A binder for this site faces a mixed chemical problem: it must cover exposed hydrophobic side chains while accommodating the acids, lysines and backbone groups around them. The target is a RelE/ParE family toxin from a type II toxin-antitoxin system of Paraglaciecola, or possibly one domain of it. The binder is a helical miniprotein of 64 residues. All structures and binding effects described here come from computer prediction, not from experiments.

Target sequence: MVQYFTVNISEGAKQDLENIFDYIFNNSKNFSIASNFVLKLNKALVKSLSFSPTKHPIYKNKIRKFIYPQNTNYVAYFEIFDETKEVIIHIITDTKQYTRYMNLS

Starting binder sequence: MKKEKLKKIIKEILISQLEFILRLFEKYAKRLKEMPGGGSSSEYKKFMEMVKKLKKLLEIIKKQ

A model of the two together, with the target as the first chain:
């Protein structure tokens, strides 16, 4: 039986996606370009982390790192709760920015 | 049971995508409303109608 996880994007990570949208929108002045980018990223996160989230390497303690294959400048930090079969995405960020992942505990 | 697992995954992806696009639409609607006369504009009103329809669709999908 293939194990399936419910992927929950935290409010902080949802705000991270909004900030990524703003960044792309401000540069492109194009709603479709910015929205399509973040929707593809959101879809990839949910799809990839629903199946075998343990294939992604541990970054620090219980936090694992997802690297977005279509644009490796973007990463997500997430945690697996095997007891409830949940994945919580804590942070989604551009690797070129100083981010709040420095405060992961 | 491949079909039921696939249906569950597709539903979760759909819900996640709809929730996120709704956040973007609400953010964009706020920008339109803050423009001079924006809260009365036909563009703002059409956009808010889409937001309302999206919220109803999302509620229906979550109940299934």
């Amino acid at each position: 039986m293939v194990q399936y996880f419910t992927v929950n994007i935290s409010e902080g990570a949802k705000q991270d996606l909004e900030n990524i949208f703003d960044y792309i929108f401000n540069n492109s002045k194009n709603f479709s370009i910015a929205s399509n980018f973040v929707l593809k990223l959101n879809k990839a996160l949910v799809k990839s982390l629903s199946f075998s989230p343990t294939k992604h390497p541990i970054y620090k303690n219980k936090i694992r790192k997802f690297i977005y294959p279509q644009n490796t400048n973007y990463v997500a930090y997430f945690e697996i709760f095997d007891e409830t079969k949940e994945v919580i995405i804590h942070i989604i960020t551009d690797t070129k920015q100083y981010t709040r992942y420095m405060n992961l505990s | 049971m491949k079909k039921e697992k696939l249906k569950k995954i597709i539903k979760e992806i759909l819900i996640s995508q709809l929730e996120f696009i709704l956040r973007l639409f609400e953010k964009y609607a706020k920008r339109l409303k803050e423009m001079p006369g924006g809260g009365s504009s036909s563009e703002y009103k059409k956009f808010m109608e889409m937001v309302k329809k999206l919220k109803k669709l999302l509620e229906i999908i979550k109940k299934q």

## Round 1: Position 17

The opening mutation puts aspartate in place of the binder's Gln17, which hydrogen-bonds to the target's Asn42 and to the backbone of Leu39 and Lys43. Put simply, aspartate makes the binder stick less tightly in the prediction. No reliable pose emerges. Aspartate is shorter and cannot donate hydrogen bonds, so it probably cannot maintain this network.

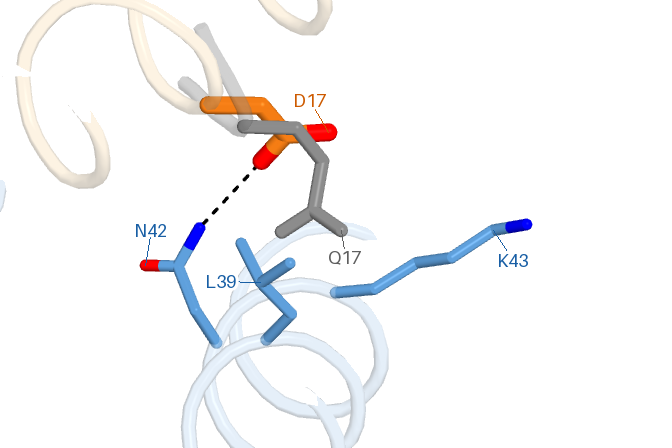
Aspartate in place of Gln17 near target Leu39, Asn42 and Lys43, with the old side chain gray, the new one orange and target residues blue. Throughout, dashed lines are the polar contacts of just the one model drawn; some don't hold up in repeat predictions, and the text doesn't count them.

## Round 2: Position 59

Lysine goes in place of Glu59, a residue on the binder's second helix with no lasting target contact. Note that this charge reversal leaves predicted affinity about as it is, and it is not kept. The lysine also stays clear of the target, which likely explains the indifference, although binder Met1 now touches target Phe51.

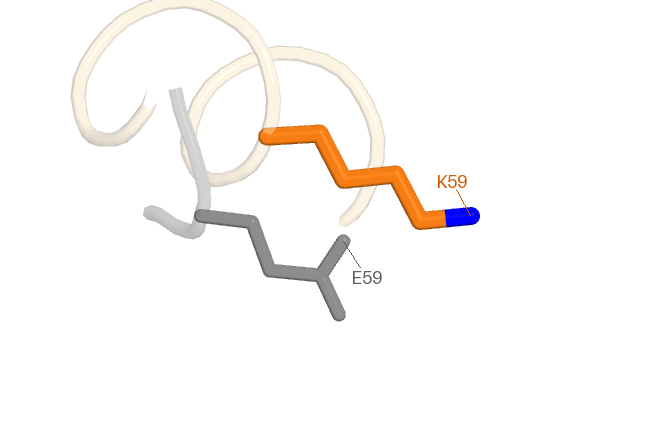
Lysine in place of Glu59, with no target residue near enough to draw.

## Round 3: Position 12

This round tries glutamine in place of the binder's Glu12, which rests against target Tyr4 and hydrogen-bonds to it. Here glutamine raises predicted binding, and the variant becomes the running best.

Gln12 keeps the bond to Tyr4, adds hydrogen bonds to the target backbone at Phe5 and Val7, and lies against Thr6, Val7 and Val46. An amide can both donate and accept hydrogen bonds, which plausibly suits exposed backbone better than a carboxylate that only accepts.

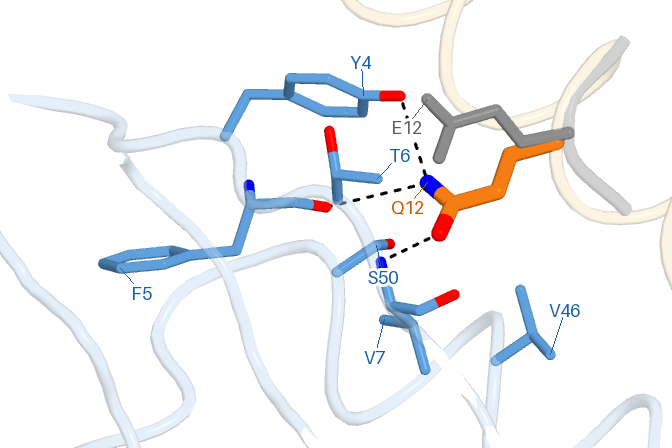
Glutamine in place of Glu12, beside target Tyr4, Phe5, Thr6, Val7 and Val46.

## Round 4: Position 13

Glutamate is tried in place of the binder's Ile13, which nestles against target Lys43, Val46 and Lys47. Put simply, the binder is expected to hold less tightly, and no dependable pose is found. The lysines might seem to invite an acid, but isoleucine probably serves to cover their hydrocarbon stems and the valine.

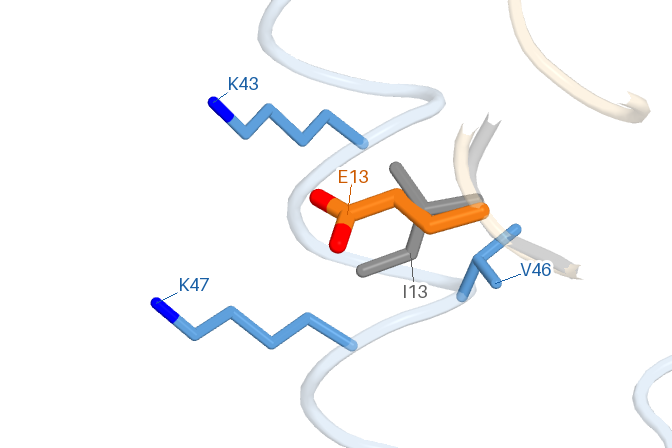
Glutamate in place of Ile13, near target Lys43, Val46 and Lys47.

## Round 5: Position 13

With Ile13 back against the same valine and lysines, the binder receives aspartate in its place. Note that this mutation weakens predicted affinity, again leaving the pose uncertain. Shortening the acid does not help, which suggests that the trouble is charge on a patch suited to nonpolar contact.

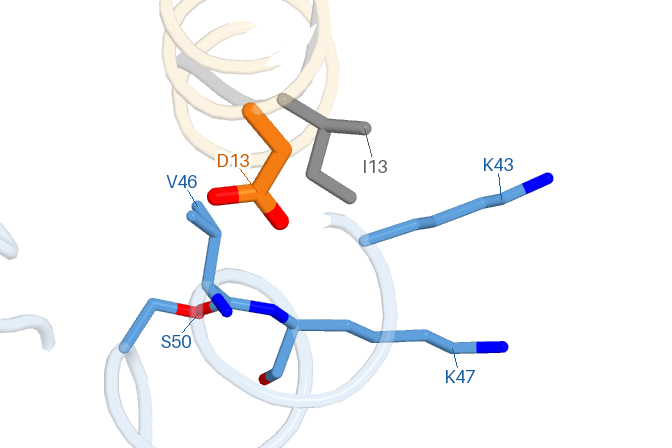
Aspartate in place of Ile13, laid onto the earlier design's pose near target Lys43, Val46 and Lys47.

## Round 6: Position 24

Lysine goes in place of the binder's Leu24, which contacts target Phe21 and Ser35. Here lysine lowers computed binding. It still touches Phe21, reaches Glu18 and forms a salt bridge with Asp22, but it leaves Ser35, and binder Phe25 loses contact with target Phe31. The new ion pair apparently cannot repay the loss of leucine's compact fit.

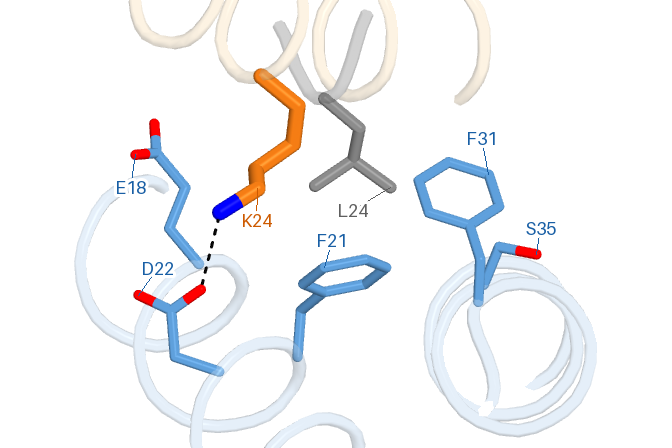
Lysine in place of Leu24, among target Glu18, Phe21, Asp22, Phe31 and Ser35.

## Round 7: Position 20

The mutation is lysine in place of the binder's Phe20, whose ring lies against target Leu17, Glu18 and Val38. Put simply, the modelled binder sticks far less tightly. No trustworthy pose remains to inspect, but burying a charge among hydrophobic side chains is a likely cause.

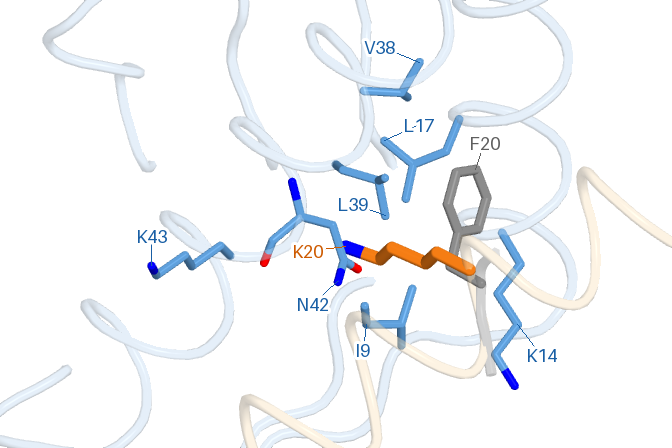
Lysine in place of Phe20, laid onto the earlier design's pose near target Leu17, Val38, Leu39 and Asn42.

## Round 8: Position 13

Now lysine stands in place of the binder's Ile13, the residue covering target Lys43, Val46 and Lys47. Note that predicted affinity falls steeply, and the pose is unresolved. Charges of both signs fare poorly here, and a positive one may add repulsion from the target's lysines to the loss of hydrophobic contact.

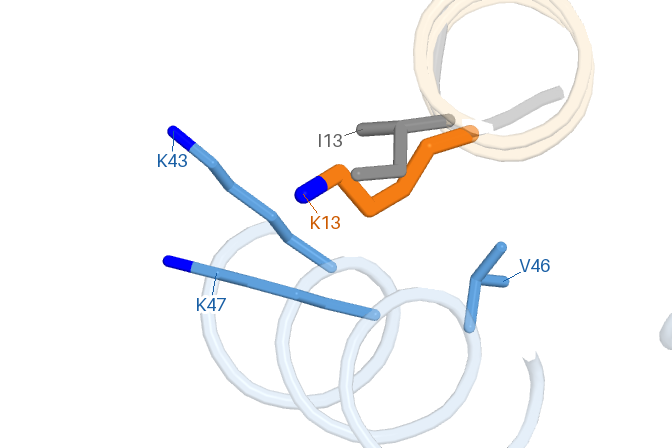
Lysine in place of Ile13, laid onto the earlier design's pose near target Lys43, Val46 and Lys47.

## Round 9: Position 17

Asparagine goes in place of the binder's Gln17, which bonds to target Asn42 and the backbone of Leu39 and Lys43. Here the shorter amide lowers predicted binding. It still touches Leu39 and bonds to Asn42, but the backbone hydrogen bonds disappear. Reach therefore seems to matter even when the functional group is preserved.

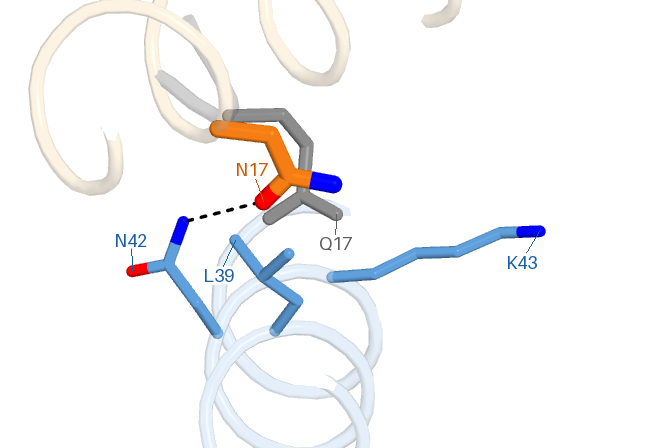
Asparagine in place of Gln17, beside target Leu39, Asn42 and Lys43.

## Round 10: Position 23

This round puts lysine in place of the binder's Arg23, which forms salt bridges with target Glu11 and Glu18 while lying close to the like-charged Lys14. Put simply, lysine loosens the predicted grip greatly, and no convincing pose is obtained. Arginine's broad guanidinium group may span the acids more easily, an advantage that this version of the binder seems to need.

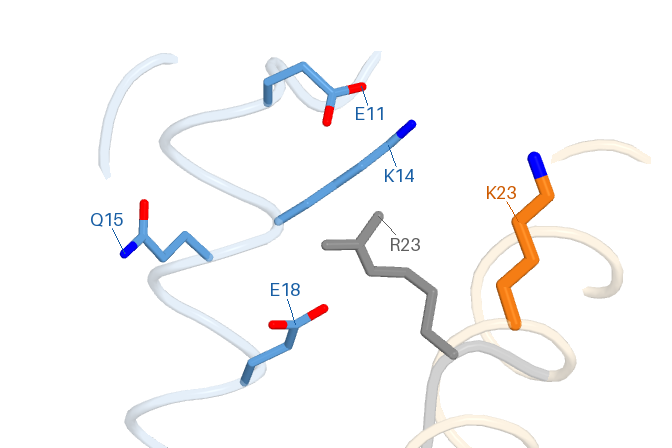
Lysine in place of Arg23, near target Glu11, Lys14 and Glu18.

## Round 11: Position 12

Leucine is tried in place of the binder's Gln12, which hydrogen-bonds to target Tyr4 and the backbone of Phe5 and Val7. Note that leucine weakens expected affinity, with no settled pose. Like glutamine it is uncharged, but its side chain cannot hydrogen-bond. The gain in round 3 thus probably reflects more than removing a charge.

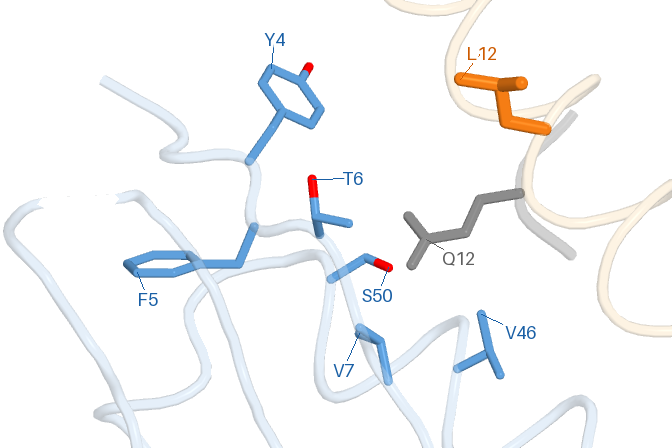
Leucine in place of Gln12, near target Tyr4, Phe5, Thr6 and Val7.

## Round 12: Position 24

Phenylalanine goes in place of the binder's Leu24, the neighbour of target Phe21 and Ser35. Here the ring lowers modelled binding, and the complex cannot be placed with confidence. Taken with the lysine result, this suggests that the spot selects for shape as well as nonpolar character.

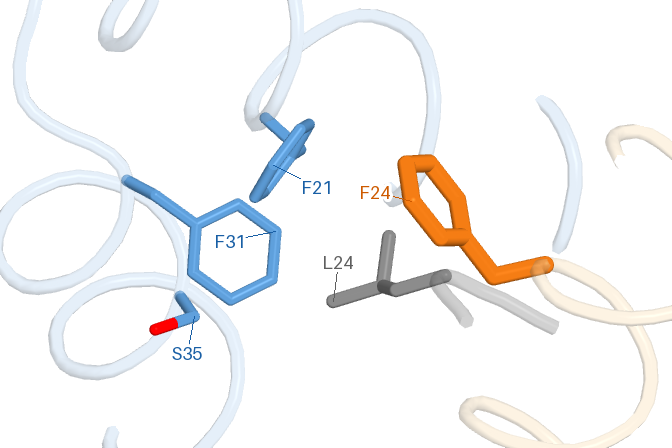
Phenylalanine in place of Leu24, near target Phe21, Phe31 and Ser35.

## Round 13: Position 25

The mutation is tyrosine in place of the binder's Phe25, which leans on target Phe31. Put simply, tyrosine makes the binder stick far more tightly in the prediction, and this design becomes the running best.

Tyr25 still contacts Phe31, and its hydroxyl shows no hydrogen bond to the target. Nearby, binder Leu24 gains contact with target Phe31, binder Lys27 with target Glu18, and binder Tyr28 with target Phe25, while a little contact is lost toward the binder's N-terminus. The helix may seat better, but the contacts do not fully explain so large a gain.

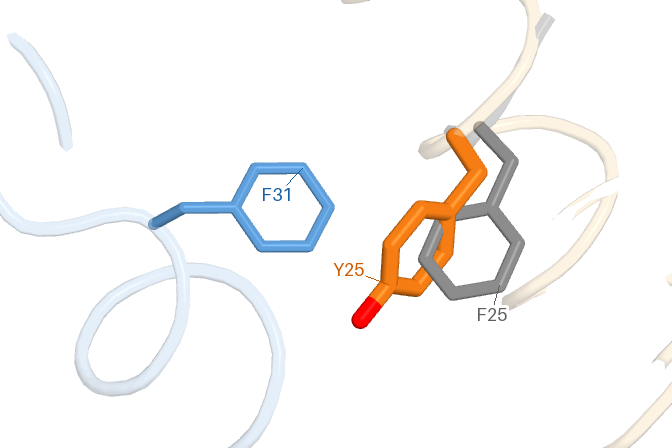
Tyrosine in place of Phe25, beside target Phe31.

## Round 14: Position 3

Alanine goes in place of the binder's Lys3, which has no persistent contact with the target. Note that predicted affinity stays much as it is, so the running best stands. Alanine makes no steady contact either, and the position appears to lie outside the interface.

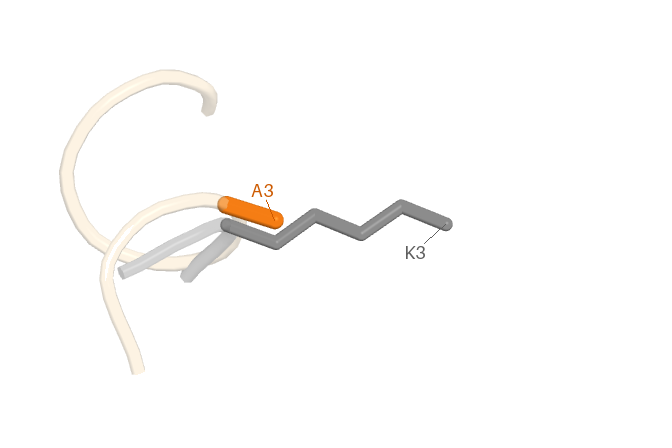
Alanine in place of Lys3, with no target residue close enough to show.

## Round 15: Position 20

This round tries leucine in place of the binder's Phe20, now resting on target Leu17 and Val38. Here leucine raises predicted binding and is carried forward in the running best.

Leu20 keeps both contacts and adds target Leu39 and Asn42, while binder Lys5 regains a hydrogen bond to the backbone of target Val2. Leucine remains nonpolar, unlike the lysine tried earlier, and its smaller, branched shape probably fits this hollow better than a flat ring.

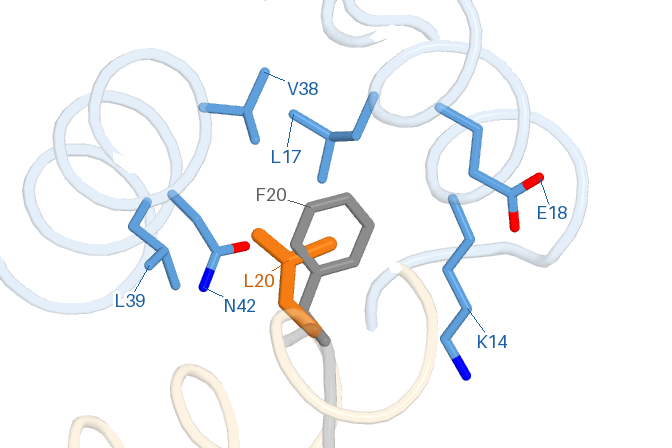
Leucine in place of Phe20, among target Leu17, Val38, Leu39 and Asn42.

## Round 16: Position 5

Tyrosine goes in place of the binder's Lys5, which hydrogen-bonds to the backbone of target Val2. Put simply, the binder is predicted to stick about as before, and the mutation is not adopted. The ring gives up that bond and settles on target Tyr4, while binder Met1 touches target Phe51. This looks like an even trade at the interface's edge.

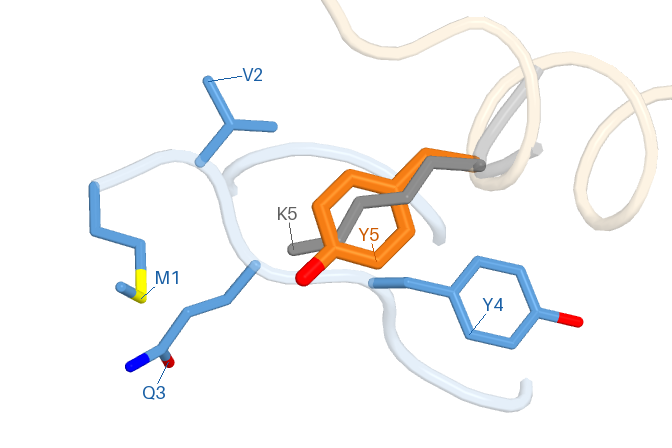
Tyrosine in place of Lys5, near target Val2, Gln3 and Tyr4.

## Round 17: Position 17

Histidine is tried in place of the binder's Gln17, still bonded to target Asn42 and the backbone of Leu39 and Lys43. Note that histidine weakens computed affinity. It touches Leu39 but makes none of those hydrogen bonds, and binder Ile21 loses contact with target Phe31. As with aspartate and asparagine, the likely shortcoming is an inability to place polar groups where glutamine does.

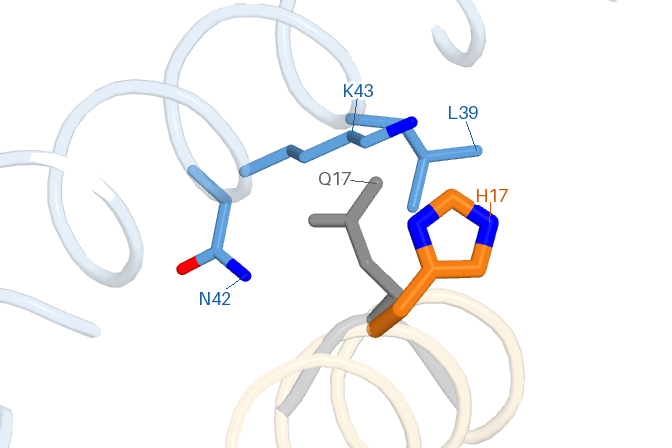
Histidine in place of Gln17, beside target Leu39, Asn42 and Lys43.

## Round 18: Position 23

Lysine again goes in place of the binder's Arg23, which bridges target Glu11 and Glu18, this time in a design carrying Leu20 and Tyr25. Here lysine keeps predicted binding roughly steady, and the running best retains arginine.

Lys23 touches Glu18 but forms neither salt bridge, and some binder contacts with target Val2 and Tyr4 lapse. The same mutation was very costly in round 10, so the improved packing may have made the bridges dispensable. A mutation's effect can depend on the design that receives it.

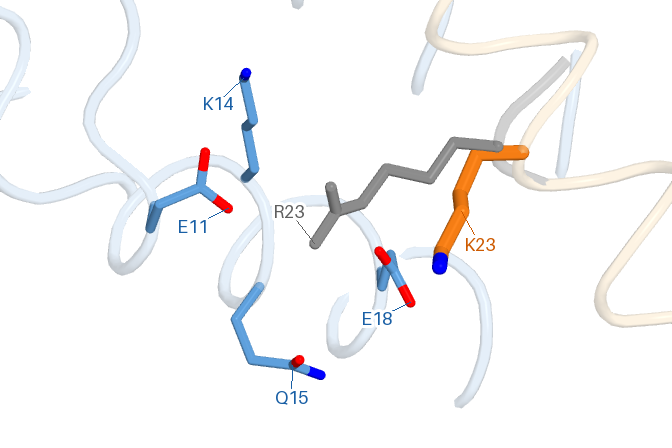
Lysine in place of Arg23 in the updated design, near target Glu11, Lys14 and Glu18.

## What the target wants

The best design overall carries glutamine in place of Glu12, leucine in place of Phe20 and tyrosine in place of Phe25. It is predicted to bind far better than the starting design, with a confidently modelled interface.

Final binder sequence: MKKEKLKKIIKQILISQLELILRLYEKYAKRLKEMPGGGSSSEYKKFMEMVKKLKKLLEIIKKQ

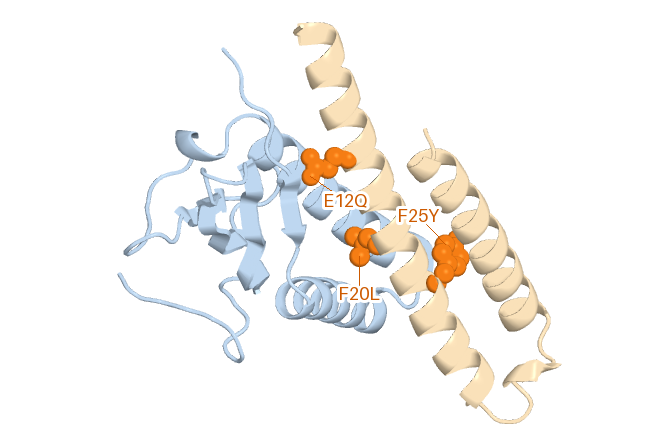
The whole final complex, with the target pale blue, the binder pale orange and side chains that differ from the start shown as orange spheres.

The predictions favor an interface carried by the binder's first helix. They prefer glutamine at binder positions 12 and 17, where its amide reaches the target backbone. They favor isoleucine at 13 against target Val46, leucine at 20 against target Leu17, Val38 and Leu39, leucine at 24 against target Phe21, and tyrosine at 25 against target Phe31.

Binder Arg23, Lys27 and Arg31 complement the target's Glu11, Glu18 and Asp22. Of these only position 23 was varied, and arginine is the safer choice there. Binder positions 3, 5 and 59 tolerate the changes tried.

The predictions argue against either charge at 13, lysine at 20 or 24, and phenylalanine at 24. They also discourage replacing either glutamine with a side chain that lacks its reach or its hydrogen-bonding pattern.